# Minibinder substitutions against an Acaryochloris pentapeptide repeat-containing protein

A phenylalanine marks this site on the target, a pentapeptide repeat-containing protein from Acaryochloris: the strand and both helices of a 65-residue minibinder converge on it.

Target sequence: MVRALLRFGSGNFDLLEILRGGPDAWNQWREENPNQEINLSGADLSGANLHSADLHNAKLSSAKLNGADLRSADLSDAKLNDANLTRAKLSSAKLNNANLVGANLFGAHLFNTDFTNVNLRRAELFGAILFEETKIDPKWLPKPHPR

Starting binder: QKKKIYILPYGNEKDKPYIDKLTKKANKLFEEGKKTEEEIAELVDKYLEEYKKKKKKDDDDDDDE

Folding the sequences together gives this model.
Amino acid sequence: MVRALLRFGSGNFDLLEILRGGPDAWNQWREENPNQEINLSGADLSGANLHSADLHNAKLSSAKLNGADLRSADLSDAKLNDANLTRAKLSSAKLNNANLVGANLFGAHLFNTDFTNVNLRRAELFGAILFEETKIDPKWLPKPHPR
Amino acid sequence: QKKKIYILPYGNEKDKPYIDKLTKKANKLFEEGKKTEEEIAELVDKYLEEYKKKKKKDDDDDDDE
């Protein structure tokens, strides 16, 4: 069960209740509410099923996303600064233009993840698992990479 | 074109031999075609977590079991 401490939000929606209905229900709600602010900052989404979830532009600063299933999720333009993404499944996720400053990506699954224009300053990438050709700017990769 | 799995190292040089060994095992499993990349990543997670526990225990001799 995902915990959240959300006490405010635009439009009187309980975002975690909607997410609890699953990513398909969430995506339908997003399609019906395209201008609704998504503020999940500090939310406890650890282990959550967010497979293919539409989280573009979401505020997820300091969110707990450890172990979450974010495969194929749209996190483009999301604010994920200081988020806990340890061992999150991010394969095929779109993180283009996301703010990942200070995020913890230890052991994250990053196969075919789109990191175009991502800010990974101070992010932790130890143990992250990816294909060699994953679209990530080499400046963010650890300097003593084996090649 | 063949894809290769990488496990990103951290800066501690002493862990590199283990990470390299685990990376080689992951790629062997991937080339065998019996496991998906996500199944392999889950195995890597398990091994890395066990490695971290063993490393922490060896470094903290006053820790009890």

That phenylalanine is target F131. The binder's strand pairs with the target backbone from G127 to E132, while its second helix crosses target H109 and F111 and presents acidic side chains to R87 and K89. All residues numbered above 65 below belong to the target, and the rest to the binder. Every structure and outcome here comes from computational prediction, not from an experiment. Each variant is compared with the current lead, initially the starting binder.

1. Y6→I/A41→T decreases predicted affinity. On the strand, I6 keeps the backbone hydrogen bond to target L130 but loses the tyrosine's contact with H145. On the second helix, T41 gains a hydrogen bond to target H109, while E38 loses its bonds to S91 and H109, and E42 its salt bridge to K89. Threonine may disturb this polar network, though either substitution could be responsible.

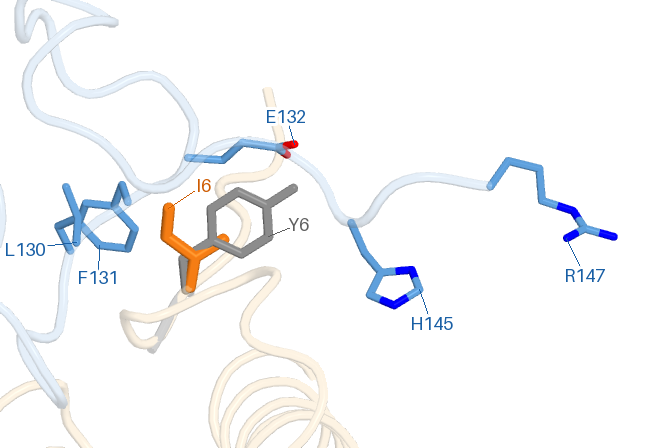
Y6→I near target L130, E132 and H145, with the old side chain gray, the new one orange and target residues blue. Dashes in these pictures mark polar contacts in a single prediction; only those that persist from model to model count as bonds in the text.

2. L48→S is predicted to be beneficial. The leucine, on the second helix, only grazes target G127, and serine makes no lasting contact. Elsewhere, binder P9 gains a backbone hydrogen bond to G127, Y10 settles against that glycine, and E38 rests against H109. Removing bulk may let the loop after the strand sit closer. This variant becomes the current lead.

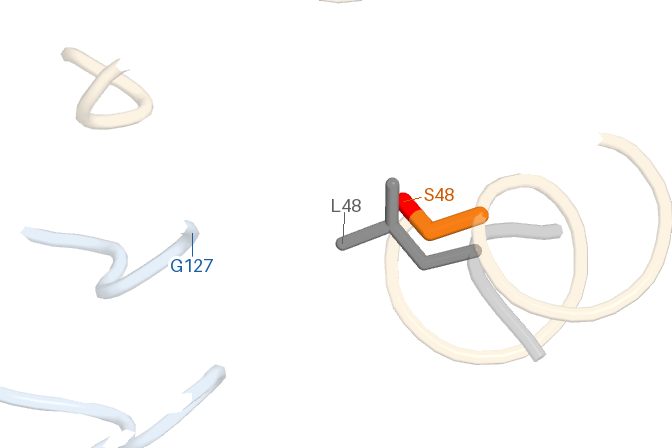
L48→S beside target G127.

3. With L8→H/E13→I, computed binding goes down. H8 preserves the strand pairing but loses the leucine's contact with target L141. In the first helix, I13 gives up the glutamate's contacts with P144 and P146 and its backbone bond to H145. The bond from P9 to target G127 also disappears, and the cost cannot be assigned to one position.

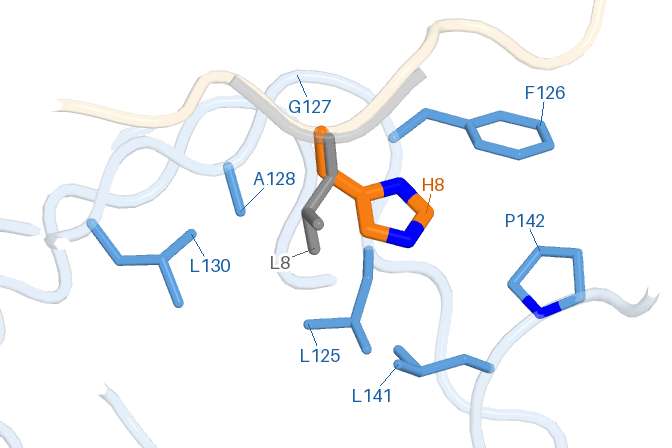
L8→H among target L125, A128, L141 and P142.

4. K3→P is predicted to be neutral. In the binder's N-terminal loop, proline still meets target F131 but loses the lysine's contact with E133, which therefore seems to contribute little. The current lead keeps K3.

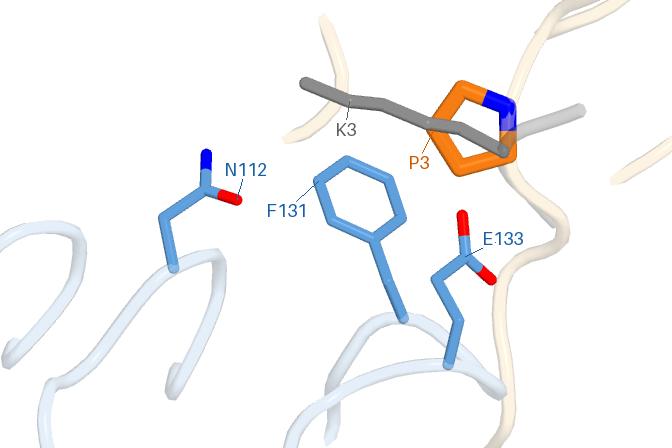
K3→P near target F131 and E133.

5. Y6→M/I7→T is predicted to destabilize the complex strongly. M6 retains the tyrosine's contacts with target L130 and E132. Its strand neighbor I7 lies against G127, whereas T7 only skims G127, A128 and I129. Binder K52 also comes near the like-charged target R87. A smaller, polar residue at 7 may support the strand poorly, but it is not tested alone.

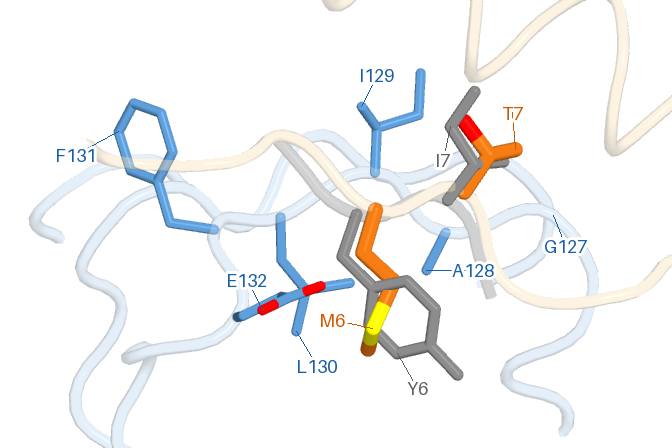
Y6→M/I7→T along target G127 to E132.

6. Predicted affinity falls sharply with E13→D/E37→W. The shorter D13 loses its hold on target P144, H145 and P146. On the second helix, W37 keeps F111 and F131 and reaches S91, but binder A41 parts from F111 and I129. Both the released target tail and crowding by tryptophan are plausible causes.

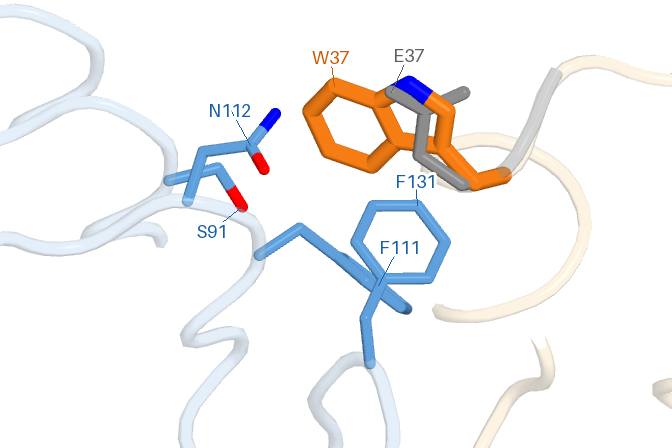
E37→W beside target S91, F111 and F131.

7. The predicted effect of Y10→H/A41→G is strongly negative. In the loop, H10 trades the tyrosine's contacts with target F106 and G127 for a glancing touch on F126. G41 makes a backbone hydrogen bond to H109 but lacks the methyl group that sat against H109, F111 and I129. Both substitutions remove nonpolar contact, and P9 also loses its bond to G127.

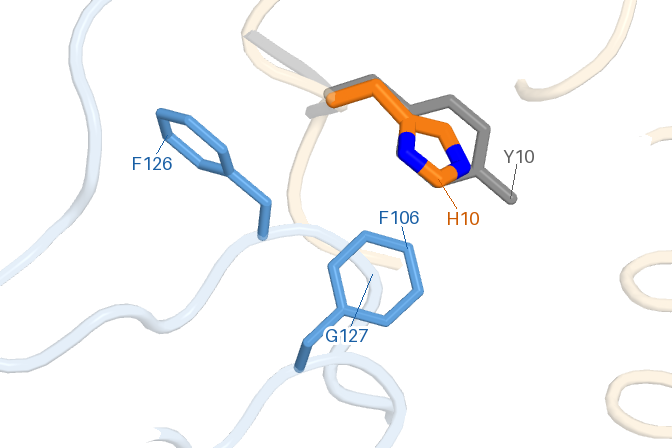
Y10→H near target F106, F126 and G127.

8. Y6→I/E38→R leaves computed binding about unchanged. I6 keeps the tyrosine's contacts, and neighboring I7 gains target I129. On the second helix, R38 loses the hydrogen bonds to S91 and H109 and approaches the positive R71, while the salt bridge from E42 to K89 breaks. The contacts do not readily explain why these losses are tolerated. Neither substitution is carried forward.

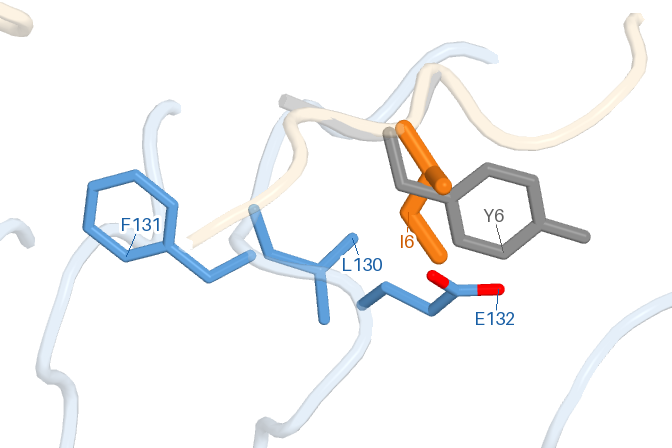
Y6→I alongside target L130, F131 and E132.

9. G11→N/A41→L is predicted to be deleterious. In the loop, N11 meets target F126 but loses the glycine's backbone bond to H145. L41 touches the same residues as alanine, yet E38 loses its bond to S91, despite gaining a salt bridge to R71, and P9 separates from G127. An altered loop or a helix displaced by leucine could account for the decline.

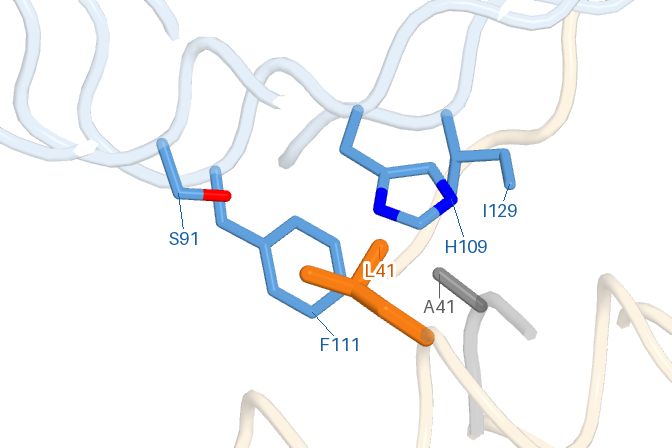
A41→L against target H109, F111 and I129.

10. L8→E lowers predicted affinity. Glutamate maintains the backbone bonds to target G127 and A128 and adds contact with F126, but it loses L141, and binder P9 loses its bond to G127. This single substitution suggests that the largely nonpolar pocket around position 8 accommodates a charge poorly.

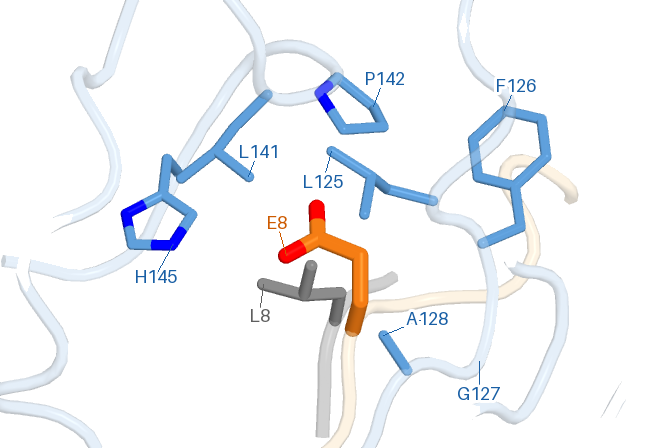
L8→E among target L125, F126, A128, L141 and P142.

11. Computed binding goes down with K2→N/Y10→I. Position 2, near the binder's N terminus, has no persistent target contact in either form. I10 keeps target F106 but exchanges G127 for F126. Position 10 is the likelier cause, perhaps because a flat ring fits over the glycine better than a branched side chain.

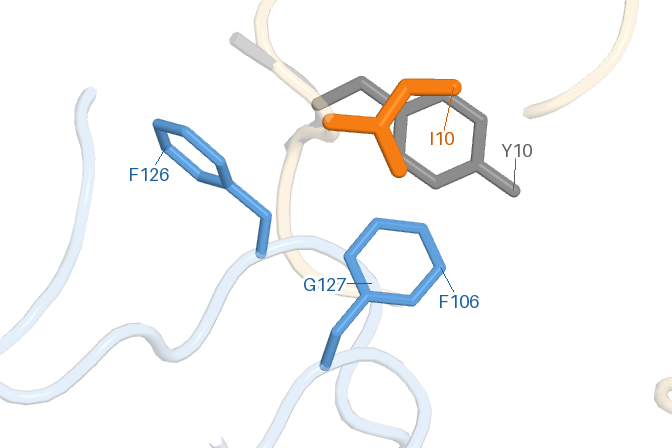
Y10→I beside target F106, F126 and G127.

12. E13→L has a neutral predicted effect. Leucine retains contact with target P144 while giving up P146 and the backbone bond to H145. A negative charge at 13 thus appears dispensable, and partial contact with the target's tail may suffice. E13 stays in the current lead.

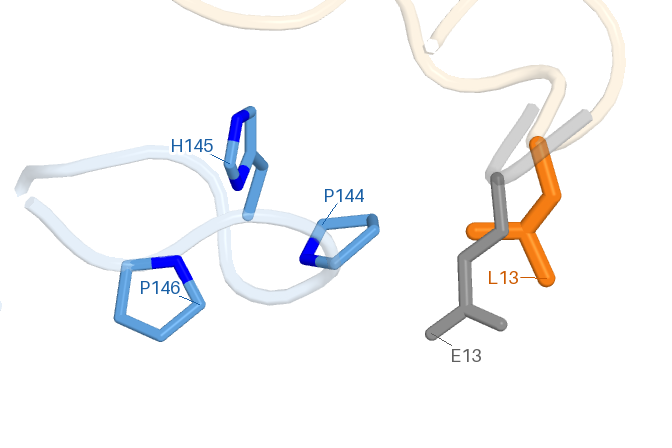
E13→L next to target P144, H145 and P146.

13. E13→R/F30→I is predicted to be highly deleterious. R13 leaves target P144 to P146 and lies against R147, bringing like charges together. Farther along the first helix, I30 only brushes target F131, where phenylalanine made an aromatic contact. Repulsion and weaker packing may both contribute.

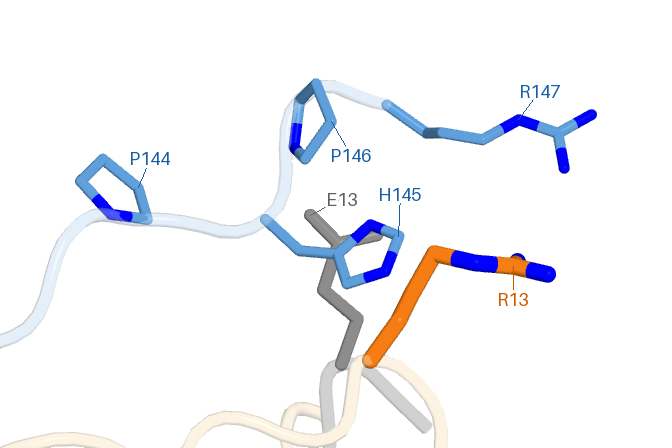
E13→R near target P144 to R147.

14. On its own, E38→R decreases predicted affinity. Arginine again forfeits the hydrogen bonds to target S91 and H109 and sits beside R71, and binder A41 loses F111 and I129. An acidic hydrogen-bond acceptor seems better suited here. The neutral result of variant 8 suggests that Y6→I offsets the cost in that pairing.

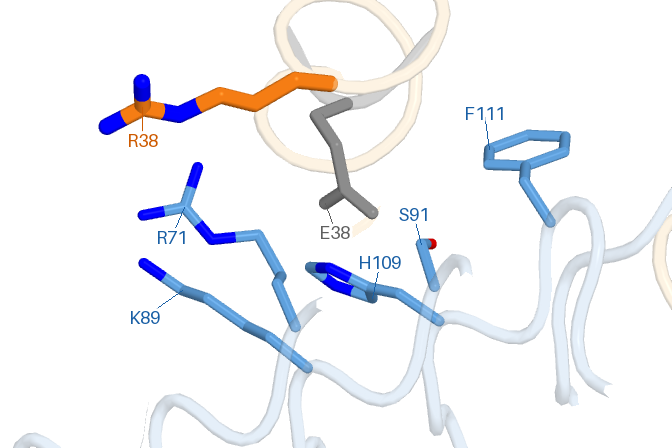
E38→R among target R71, S91 and H109.

15. Y6→L/K52→R increases predicted affinity. L6 keeps the backbone bond to target L130 and the contact with E132, though it no longer nestles against L130. Late in the second helix, R52 leans on F106 as lysine did and comes near the like-charged R87. These contacts do not explain the gain, and neither substitution is isolated. Both join S48 in the current lead.

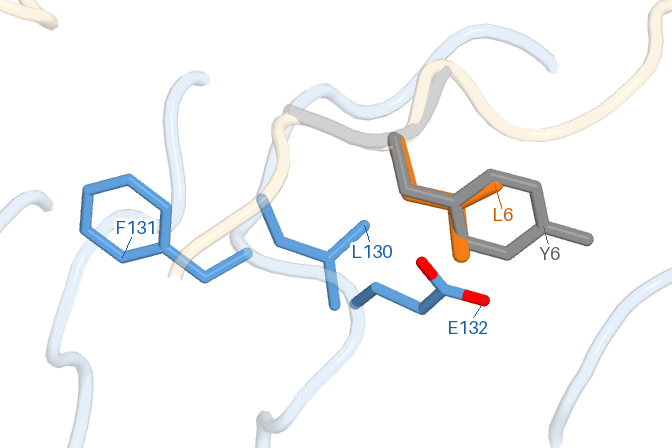
Y6→L alongside target L130, F131 and E132.

16. D45→A/K46→D is predicted to destabilize the complex. On the second helix, D45 forms a salt bridge with target R87 and a hydrogen bond with H109. A45 loses both, although it touches R87 and bonds to it through the backbone. D46 bridges to R87 from a previously unengaged position, while L8 loses P142 and P9 loses G127 and P144. Shifting the acid along the helix apparently fails to replace D45.

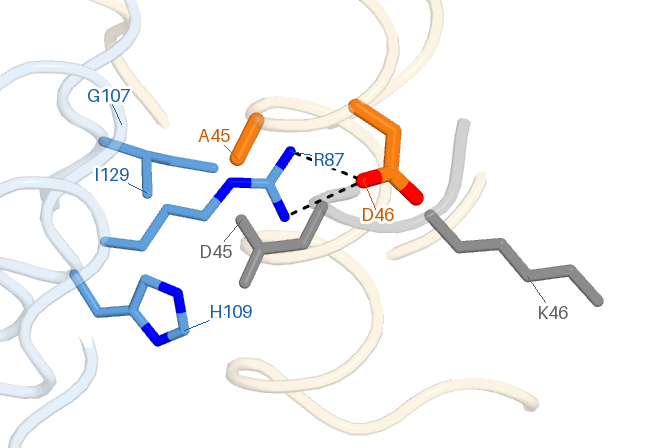
D45→A/K46→D near target R87 and H109.

17. For L8→M/N12→S, the predicted effect is negative. M8 keeps the leucine's contacts and adds target F126, whereas S12, in the loop, loses the asparagine's hydrogen bond to the R147 backbone. The backbone bonds from P9 to G127 and from E13 to H145 also vanish. Either substitution might be loosening the loop.

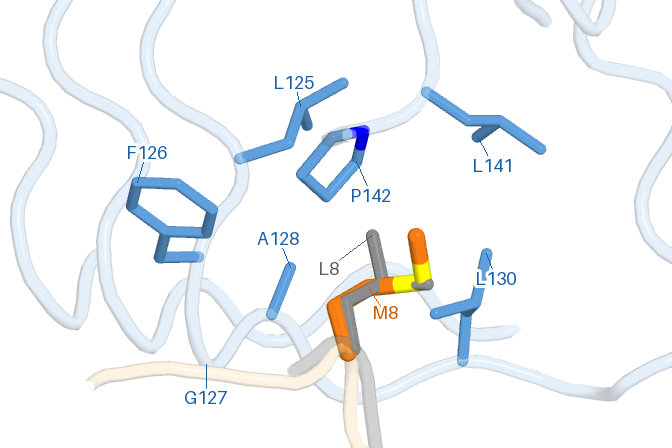
L8→M among target F126, A128, L130, L141 and P142.

18. Predicted affinity holds roughly steady with K3→A/G11→S. A3 keeps target F131 and loses E133, as proline did. S11 preserves the backbone-to-backbone bond with H145 that N11 lost, and also touches F126, so a small side chain seems tolerable here. The current lead is unchanged.

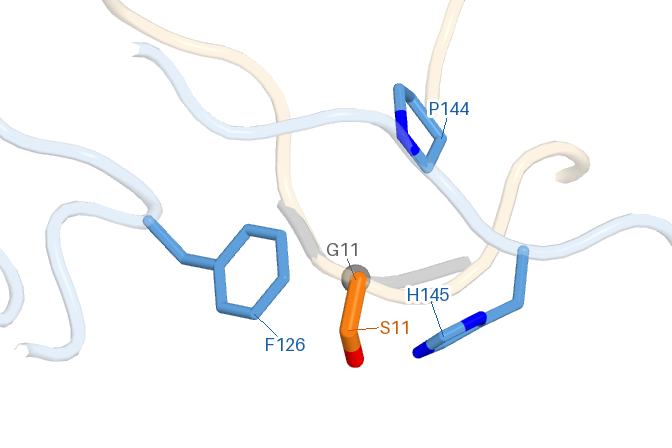
G11→S near target F126, P144 and H145.

The best design overall is variant 15, carrying Y6→L/L48→S/K52→R. Its predicted binding is far better than that of the starting binder, and its interface is modelled with confidence.

Final binder: QKKKILILPYGNEKDKPYIDKLTKKANKLFEEGKKTEEEIAELVDKYSEEYRKKKKKDDDDDDDE

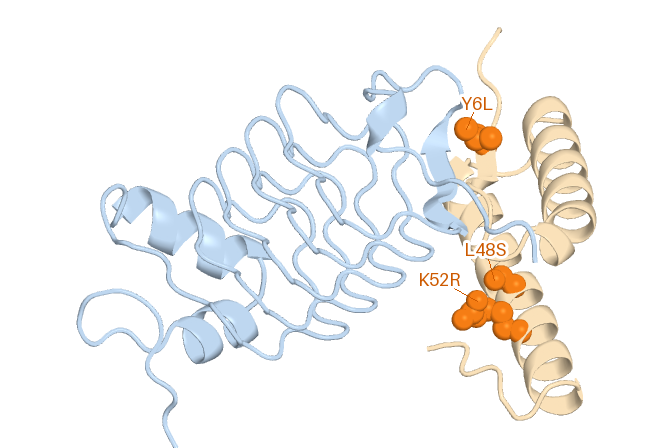
The final complex, with the target pale blue, the binder pale orange and the substituted side chains L6, S48 and R52 as orange spheres.

Against this target, the predictions favor a binder strand paired with G127 to E132, with leucine at 8 in the nonpolar pocket by target L141 and P142 and probably a hydrophobic residue at 7. Position 6 needs no aromatic ring, and position 3 is permissive. In the following loop, they favor P9 bonded to target G127, tyrosine at 10 against F106, a small residue at 11, and N12 and a glutamate or leucine at 13 engaging the target's tail.

On the helices, the favored arrangement has F30 and E37 against target F131, alanine at 41 against H109, F111 and I129, and acids at 38 and 45 facing S91, H109 and R87. Serine is preferred to leucine at 48, and arginine at 52 is favored together with leucine at 6. The clearest things to avoid are a negative charge at 8 and a positive one at 38. With less certainty, because the evidence comes from paired substitutions, the predictions also argue against resizing 41, adding bulk at 37, replacing Y10 or F30, removing the acid at 45, and placing arginine at 13 beside target R147.